How does a binder grip a helical surface where greasy side chains lie among charged ones? It has to cover leucines, phenylalanines and a methionine while leaving the neighbouring lysines and glutamates either a polar partner or access to water. That is the problem posed by this site on a periplasmic protein from Campylobacter.

The target sequence: MRKILIFCALGALALGAQNACEEYVKQSKIYLNELYETKSKQLKDDPQAFRLFELKFSELQKAQEGQAALIIQSGDEKFCERESAKIKSMLDEMRAEKAQK

The starting binder, a nanobody: QVQLVESGGGLVQAGGSLRLSCAASGFTFFFFTIAWFRRAPGKEREFVAAIIGYDGSTYYADSVKGRFTISRDHAKNTVSLQMNSLRPEDTAVYYCAARDPLVGDESRASSYKYWGQGTRVTVSA

Co-folded model of the target and the binder:
């Protein structure tokens, strides 16, 4: 079953098209927050590893802010829809791994 | 689900070139470190090259420095390995792998979570 047929039948395409790149940026920030929380818990008893993680996380967060600006400016809705779906899949996997504990 | 698929392998004469490609589904390379590893007949898997998705930093095994170039295509969400000046000892199955960019050693295979099935490269003398 093609997503575009369901999308047209439900009218969701018009909403998704206007907010696709904002949705990608929103989901990317949610992913980063959950990643930070997960790694912080994993490294709480290793201060040296935690400091290294925080330095690399700060680099990743800054890079994501730069990507977000470019993505919003581009307005490439098809790209943003595909990448949003990927981020949501990555979030689902991380949350499933946490739930197994 | 995350899936990695390699392509571009084949037979080439020594001194020749090949370009390998790695395509991902189910995730964006921006949030990962992507690497190439290889396994020669009768040997253990060895590190070839890595690229950090978010900043494009690259790492190479000494045996391939100056001959191989790892690169990322943002628009296609692919990672490529350009292999120049190929030698018979480069003959191997080449694997694409992905890991969290915030932990682990880029050259250590055990730090990589996702793996492709591999593409064969044969370099004849």

Residues are numbered sequentially along each chain, not by an antibody scheme, and every swap is in the binder, whose three binding loops are CDR1, CDR2 and CDR3. All structures and outcomes here come from computation, not experiment.

We begin in CDR2, where Tyr54 hydrogen-bonds to the target's Glu59 and lies against Glu59, Leu60 and Ala63. Which way does predicted affinity move when we change tyrosine 54 to leucine?

Result: Sharply downward. The variant has no reliable bound arrangement, plausibly because leucine supplies neither the ring nor the hydroxyl.

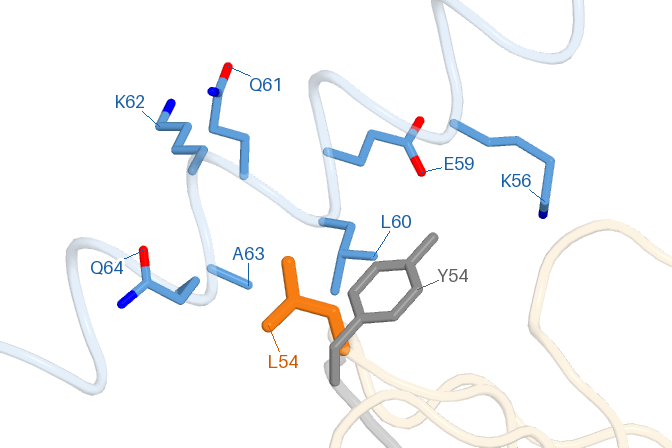
Tyrosine 54 (gray) to leucine (orange), overlaid on the earlier pose, with target residues including Glu59, Leu60 and Ala63 in blue. Throughout, dashed lines are the polar contacts of just the one model drawn; only those that persist from model to model count as bonds in the text.

In CDR3, Pro101 only grazes the target's Lys56. Is a variant changing proline 101 to alanine predicted to bind worse than the starting design?

Result: No, better, and it becomes the current lead. Alanine also just grazes Lys56. Elsewhere, binder Phe30 gains contact with target Leu60, while binder Phe31 and Tyr114 lose their packing against target Met90 and Glu93, respectively. Removing proline's backbone constraint may let the loops settle differently.

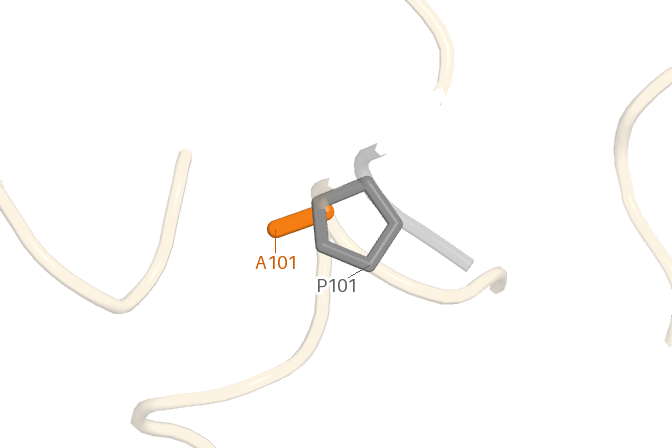
Proline 101 to alanine, with no target residue near enough to draw.

Next we pair phenylalanine 27 to leucine with tyrosine 54 to isoleucine. Phe27, in CDR1, rests on target Met90; Tyr54 covers its usual patch and in this lead hydrogen-bonds to both Lys56 and Glu59 of the target. Should we prioritize making this variant?

Result: No, predicted binding falls steeply. No dependable pose emerges. Two aromatic rings go at once, so this variant cannot divide the blame.

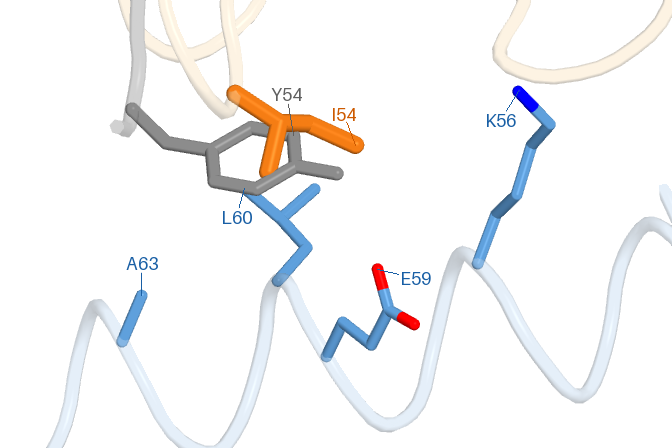
Tyrosine 54 to isoleucine, beside target Lys56, Glu59, Leu60 and Ala63.

Now take aspartate 55 to asparagine in CDR2 with valine 103 to glutamine in CDR3. Asp55 has no lasting partner, and Val103 brushes target Lys56. Would you keep this variant or drop it?

Result: Keep it; predicted binding improves, and both swaps join Ala101 in the current lead. Asn55 lightly touches target Glu59, and Gln103 skims target Lys39 and Lys56. Asp55 sits near Glu59 in the starting design, so a neutral amide may ease repulsion, but neither swap is tested alone.

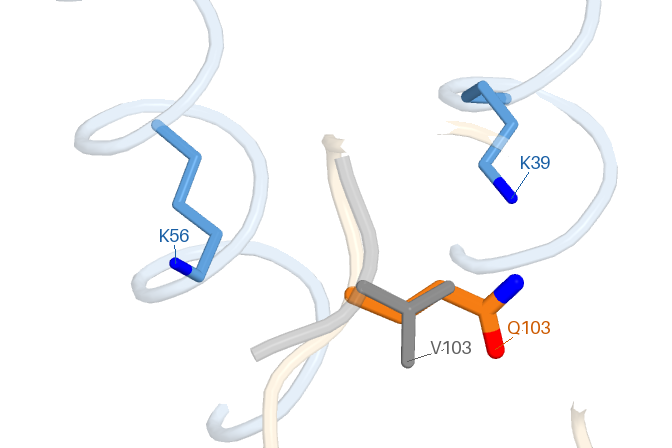
Valine 103 to glutamine, beside target Lys39 and Lys56.

In the new lead, Tyr54 still bonds to target Glu59 and covers Leu60 and Ala63. Does changing tyrosine 54 to serine weaken or strengthen modelled binding?

Result: It weakens it greatly. Serine scarcely reaches Leu60 and Ala63, and binder Phe31 loses contact with target Ile87. A hydroxyl on so short a side chain apparently cannot stand in for tyrosine's.

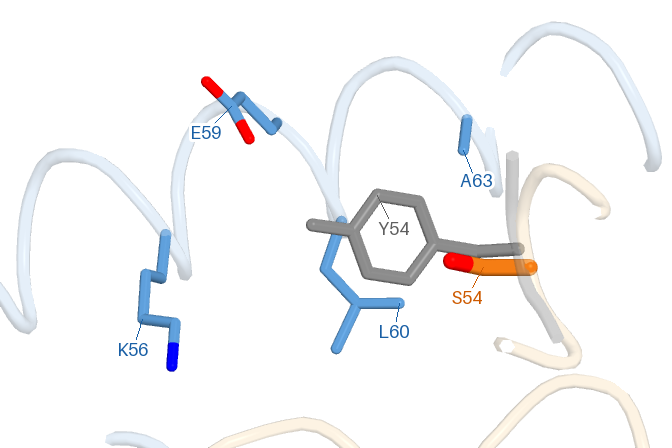
Tyrosine 54 to serine, beside target Glu59, Leu60 and Ala63.

Consider tyrosine 54 to isoleucine alone, facing the same target trio of Glu59, Leu60 and Ala63. Which word fits its predicted binding, stronger or weaker?

Result: Weaker, by a wide margin. The model finds no convincing placement, even with binder Phe27 intact. A branched aliphatic group seems a poor substitute for a flat ring with a polar tip.

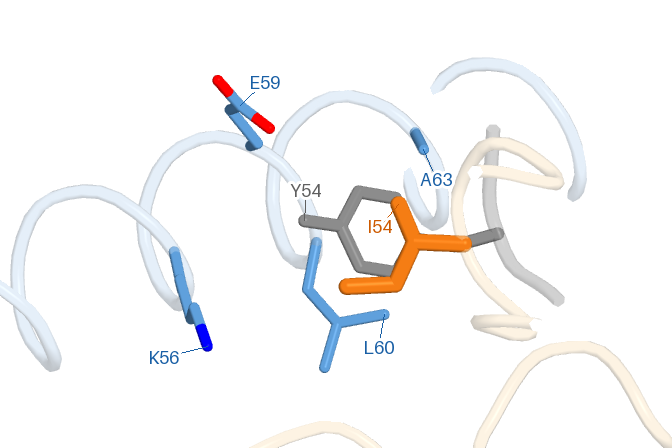
Tyrosine 54 to isoleucine, near target Glu59, Leu60 and Ala63.

The binder's Phe31, in CDR1, nestles among target Ser28, Tyr31, Leu32, Leu60 and Ile87, while its Asp100, in CDR3, forms a salt bridge with target Lys39. Where does predicted affinity go with phenylalanine 31 to tyrosine plus aspartate 100 to glycine?

Result: Downward. The new ring keeps those neighbours and adds target Met90, but glycine loses the salt bridge, and binder Leu102 leaves target Leu35. The cost could come from the lost charge, a looser loop or a buried hydroxyl; the pair does not separate them.

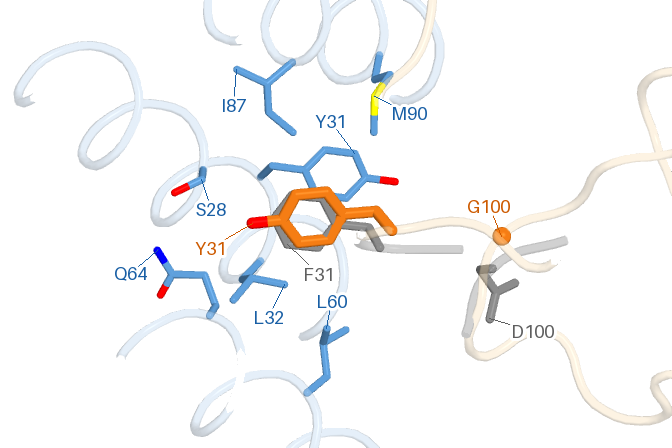
Phenylalanine 31 to tyrosine and aspartate 100 to glycine, with target Tyr31, Leu32, Leu60, Ile87 and Met90.

Suppose we change tyrosine 54 to tryptophan, replacing the ring that bonds to target Glu59 and covers Leu60 and Ala63. Is this variant expected to bind worse than the current lead?

Result: Yes, far worse. Tryptophan lies against all three residues but makes no hydrogen bond to Glu59, which suggests that an aromatic surface alone is not enough.

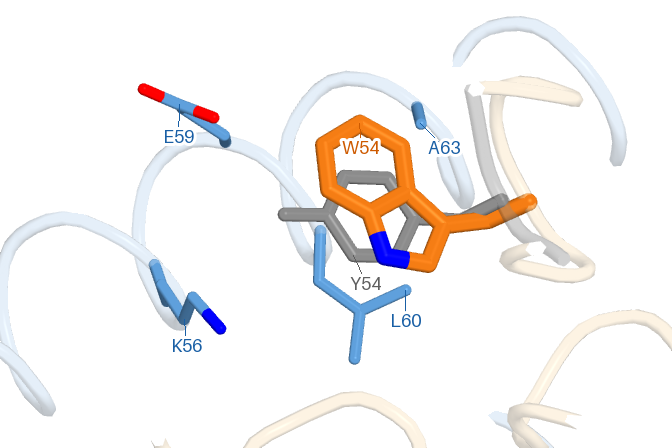
Tyrosine 54 to tryptophan, beside target Glu59, Leu60 and Ala63.

Return to the pocket that target Ser28, Tyr31, Leu32, Leu60 and Ile87 form around binder Phe31. Does phenylalanine 31 to methionine deserve priority?

Result: No, computed binding drops sharply. Methionine gains target Met90 but loses Ser28 and Ile87, and the bridge from binder Asp100 to target Lys39 disappears. A flexible chain probably fills this space less well than a rigid ring.

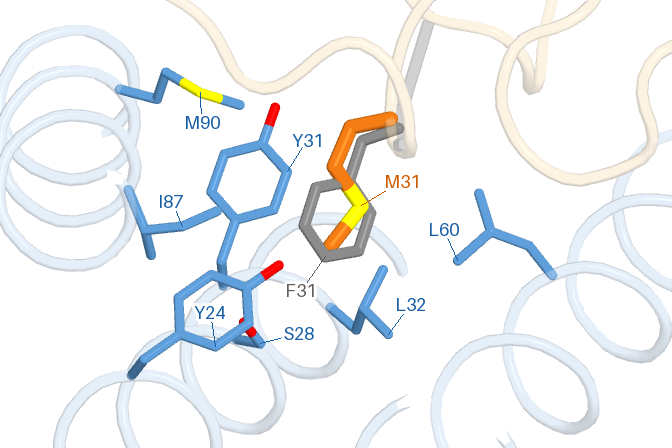
Phenylalanine 31 to methionine, among target Ser28, Tyr31, Leu32, Leu60, Ile87 and Met90.

Among those same five target residues, try phenylalanine 31 to isoleucine. Keep it or drop it?

Result: Drop it; predicted binding suffers badly. Isoleucine meets target Tyr31, Leu60 and Met90 but misses Ser28, Leu32 and Ile87, likely because it is too short to span the pocket.

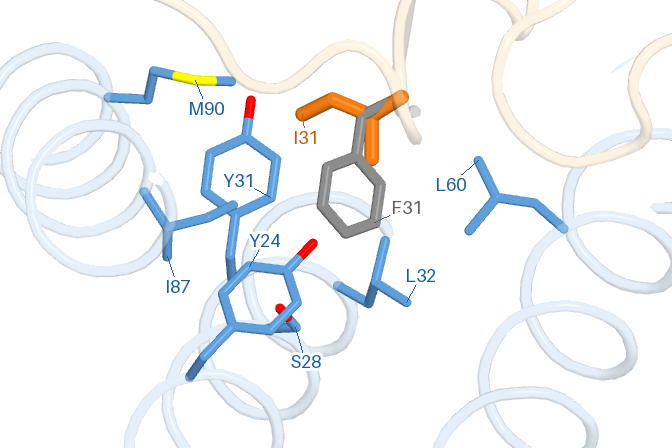
Phenylalanine 31 to isoleucine, among target Ser28, Tyr31, Leu32, Leu60, Ile87 and Met90.

Back at the ring facing target Glu59, Leu60 and Ala63, does tyrosine 54 to valine strengthen or weaken predicted binding?

Result: It weakens it severely. Valine retains only Leu60, and seems to lack both the reach to cover the patch and a donor for Glu59.

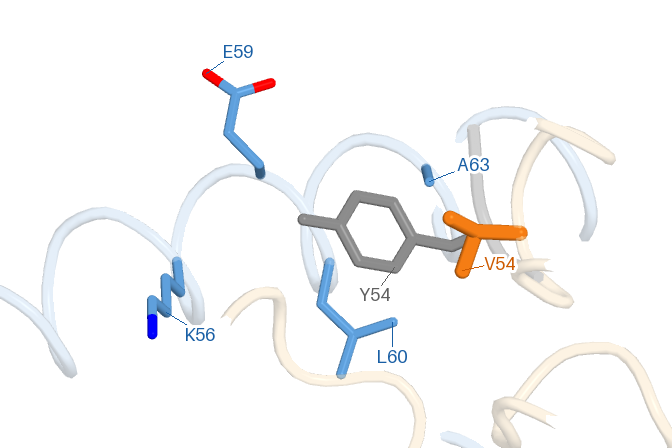
Tyrosine 54 to valine, beside target Glu59, Leu60 and Ala63.

Binder Phe31 stretches across the target pocket to Ser28, Leu32 and Ile87, as well as Tyr31 and Leu60. With phenylalanine 31 to leucine, is modelled binding stronger or weaker?

Result: Weaker, though less drastically than with methionine or isoleucine. Leucine holds only target Tyr31 and Leu60, again suggesting an underfilled pocket. The contacts do not explain its milder penalty.

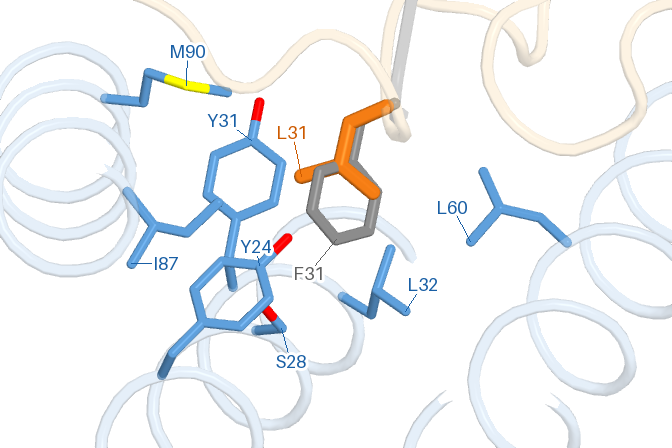
Phenylalanine 31 to leucine, among target Ser28, Tyr31, Leu32, Leu60 and Ile87.

Next door in CDR1, Phe32 leans on target Met90. Which way does predicted affinity move with phenylalanine 32 to methionine?

Result: It stays about level, and the current lead stands. Methionine makes only glancing contact with Met90, so this ring's packing probably contributes little.

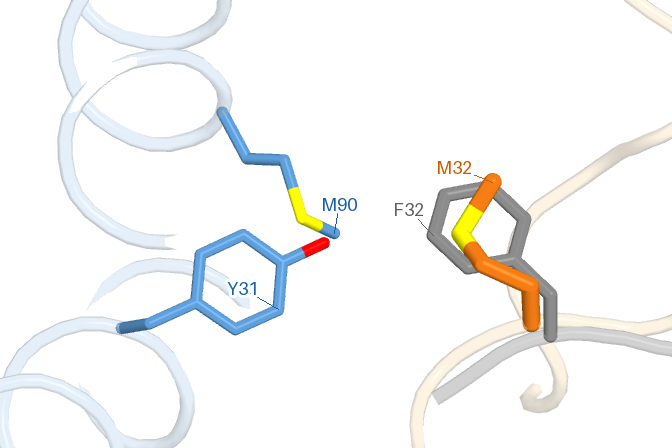
Phenylalanine 32 to methionine, beside target Tyr31 and Met90.

Binder Ala101 hardly reaches target Lys56. If we change alanine 101 to phenylalanine, is predicted binding worse than the current lead's?

Result: Yes, much worse. The ring presses against target Lys56 and Leu60, but binder Asp100 loses its salt bridge to target Lys39. The bulk may push CDR3 out of position, outweighing the added contact.

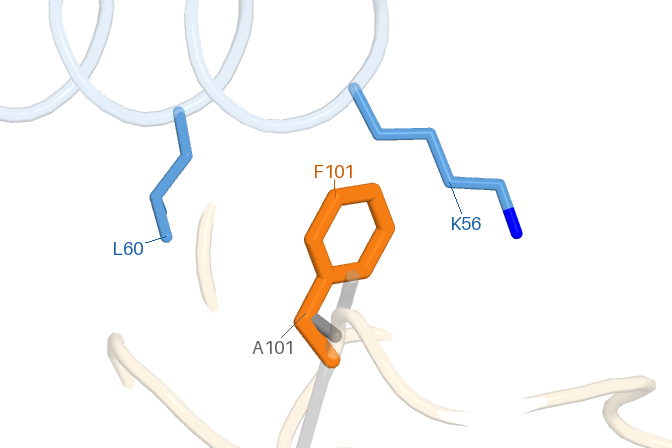
Alanine 101 to phenylalanine, beside target Lys56 and Leu60.

Now combine phenylalanine 27 to methionine with leucine 102 to glycine. Phe27 rests on target Met90, and Leu102, in CDR3, sits among target Leu35, Phe53, Lys56, Phe57 and Leu60. Should this variant move up our list?

Result: There is no particular reason; predicted binding is about unchanged, and neither swap is carried forward. Met27 skims target Glu83, Lys86 and Met90, and Gly102 only brushes most of leucine's former neighbours. Binder Asp100 trades its salt bridge for a hydrogen bond to target Tyr31 and contact with Leu35. That rearrangement may offset the lost packing.

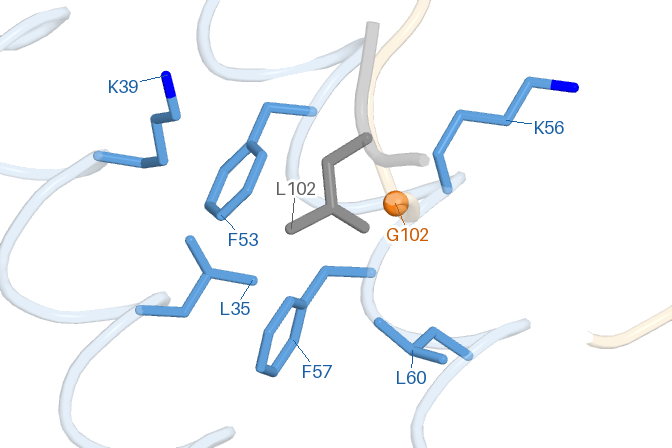
Leucine 102 to glycine, among target Leu35, Lys39, Phe53, Lys56, Phe57 and Leu60.

What about tyrosine 54 to methionine, where the ring bonds to target Glu59 and lies over Leu60 and Ala63? Does predicted binding weaken or strengthen?

Result: It weakens greatly. Like tryptophan, methionine touches all three residues without the hydrogen bond, pointing again to the value of a well-placed hydroxyl.

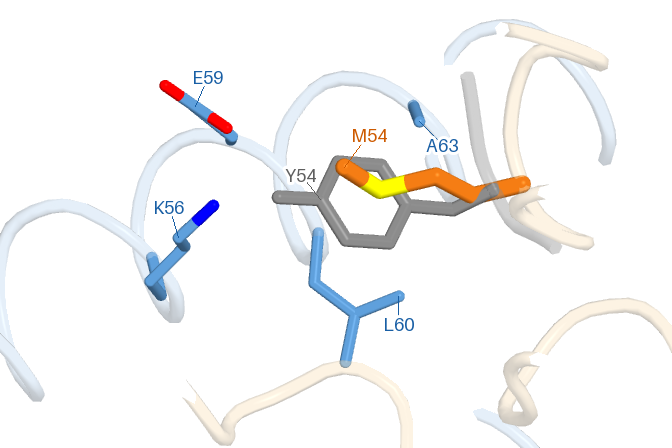
Tyrosine 54 to methionine, beside target Glu59, Leu60 and Ala63.

Binder Asn55 makes only light contact with target Glu59. For asparagine 55 to arginine, would you expect stronger or weaker binding?

Result: Weaker, in the prediction. Arginine lies against Glu59 and forms a salt bridge with it, so the contacts do not explain the loss. Ordering and desolvating a long charged side chain may cost more than the pairing returns.

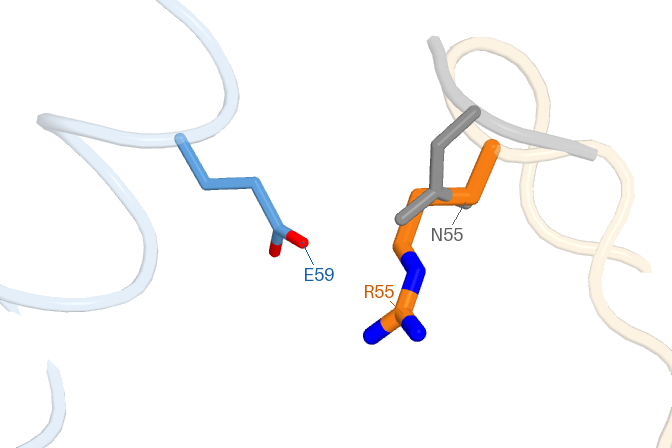
Asparagine 55 to arginine, beside target Glu59.

The best design overall therefore carries proline 101 to alanine, aspartate 55 to asparagine and valine 103 to glutamine. It is predicted to bind far better than the start, with a confidently modelled interface.

Its sequence: QVQLVESGGGLVQAGGSLRLSCAASGFTFFFFTIAWFRRAPGKEREFVAAIIGYNGSTYYADSVKGRFTISRDHAKNTVSLQMNSLRPEDTAVYYCAARDALQGDESRASSYKYWGQGTRVTVSA

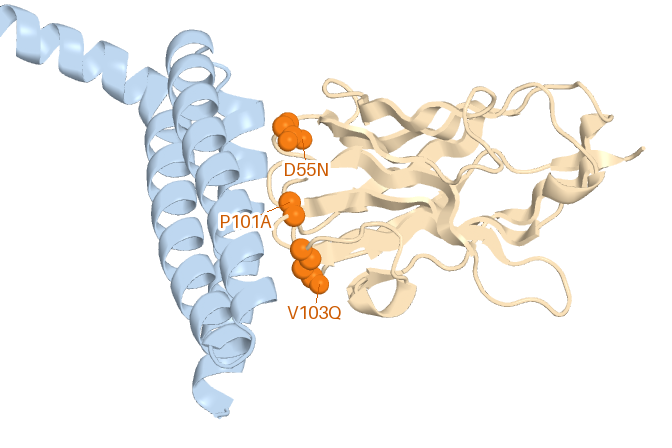
The final complex, with the target pale blue, the binder pale orange and the side chains that differ from the start as orange spheres.

So what does this target want? The predictions favor two aromatic anchors on the binder. Position 54 wants tyrosine, covering target Leu60 and Ala63 while bonding to Glu59; every replacement tried fares far worse. Position 31 wants phenylalanine, spanning the pocket from target Ser28 and Leu32 to Leu60 and Ile87, which the aliphatic substitutes cover only partly.

Around these, binder Phe30 lies along the target helix from Leu60 to Gln67, Thr28 bonds to target Glu83, and Lys113 pairs with target Glu97, though no swap tests them. Binder Asp100 pairs with target Lys39 and Leu102 fills a hydrophobic patch, yet one double swap gives up both interactions at little predicted cost. Position 32 tolerates methionine, as does position 27 within that double swap.

At the edge of the interface, the predictions favor a small alanine at binder position 101 and the neutral amides Asn55 and Gln103, taken together. They advise against a bulky ring at 101, arginine at 55, and trading away either anchor.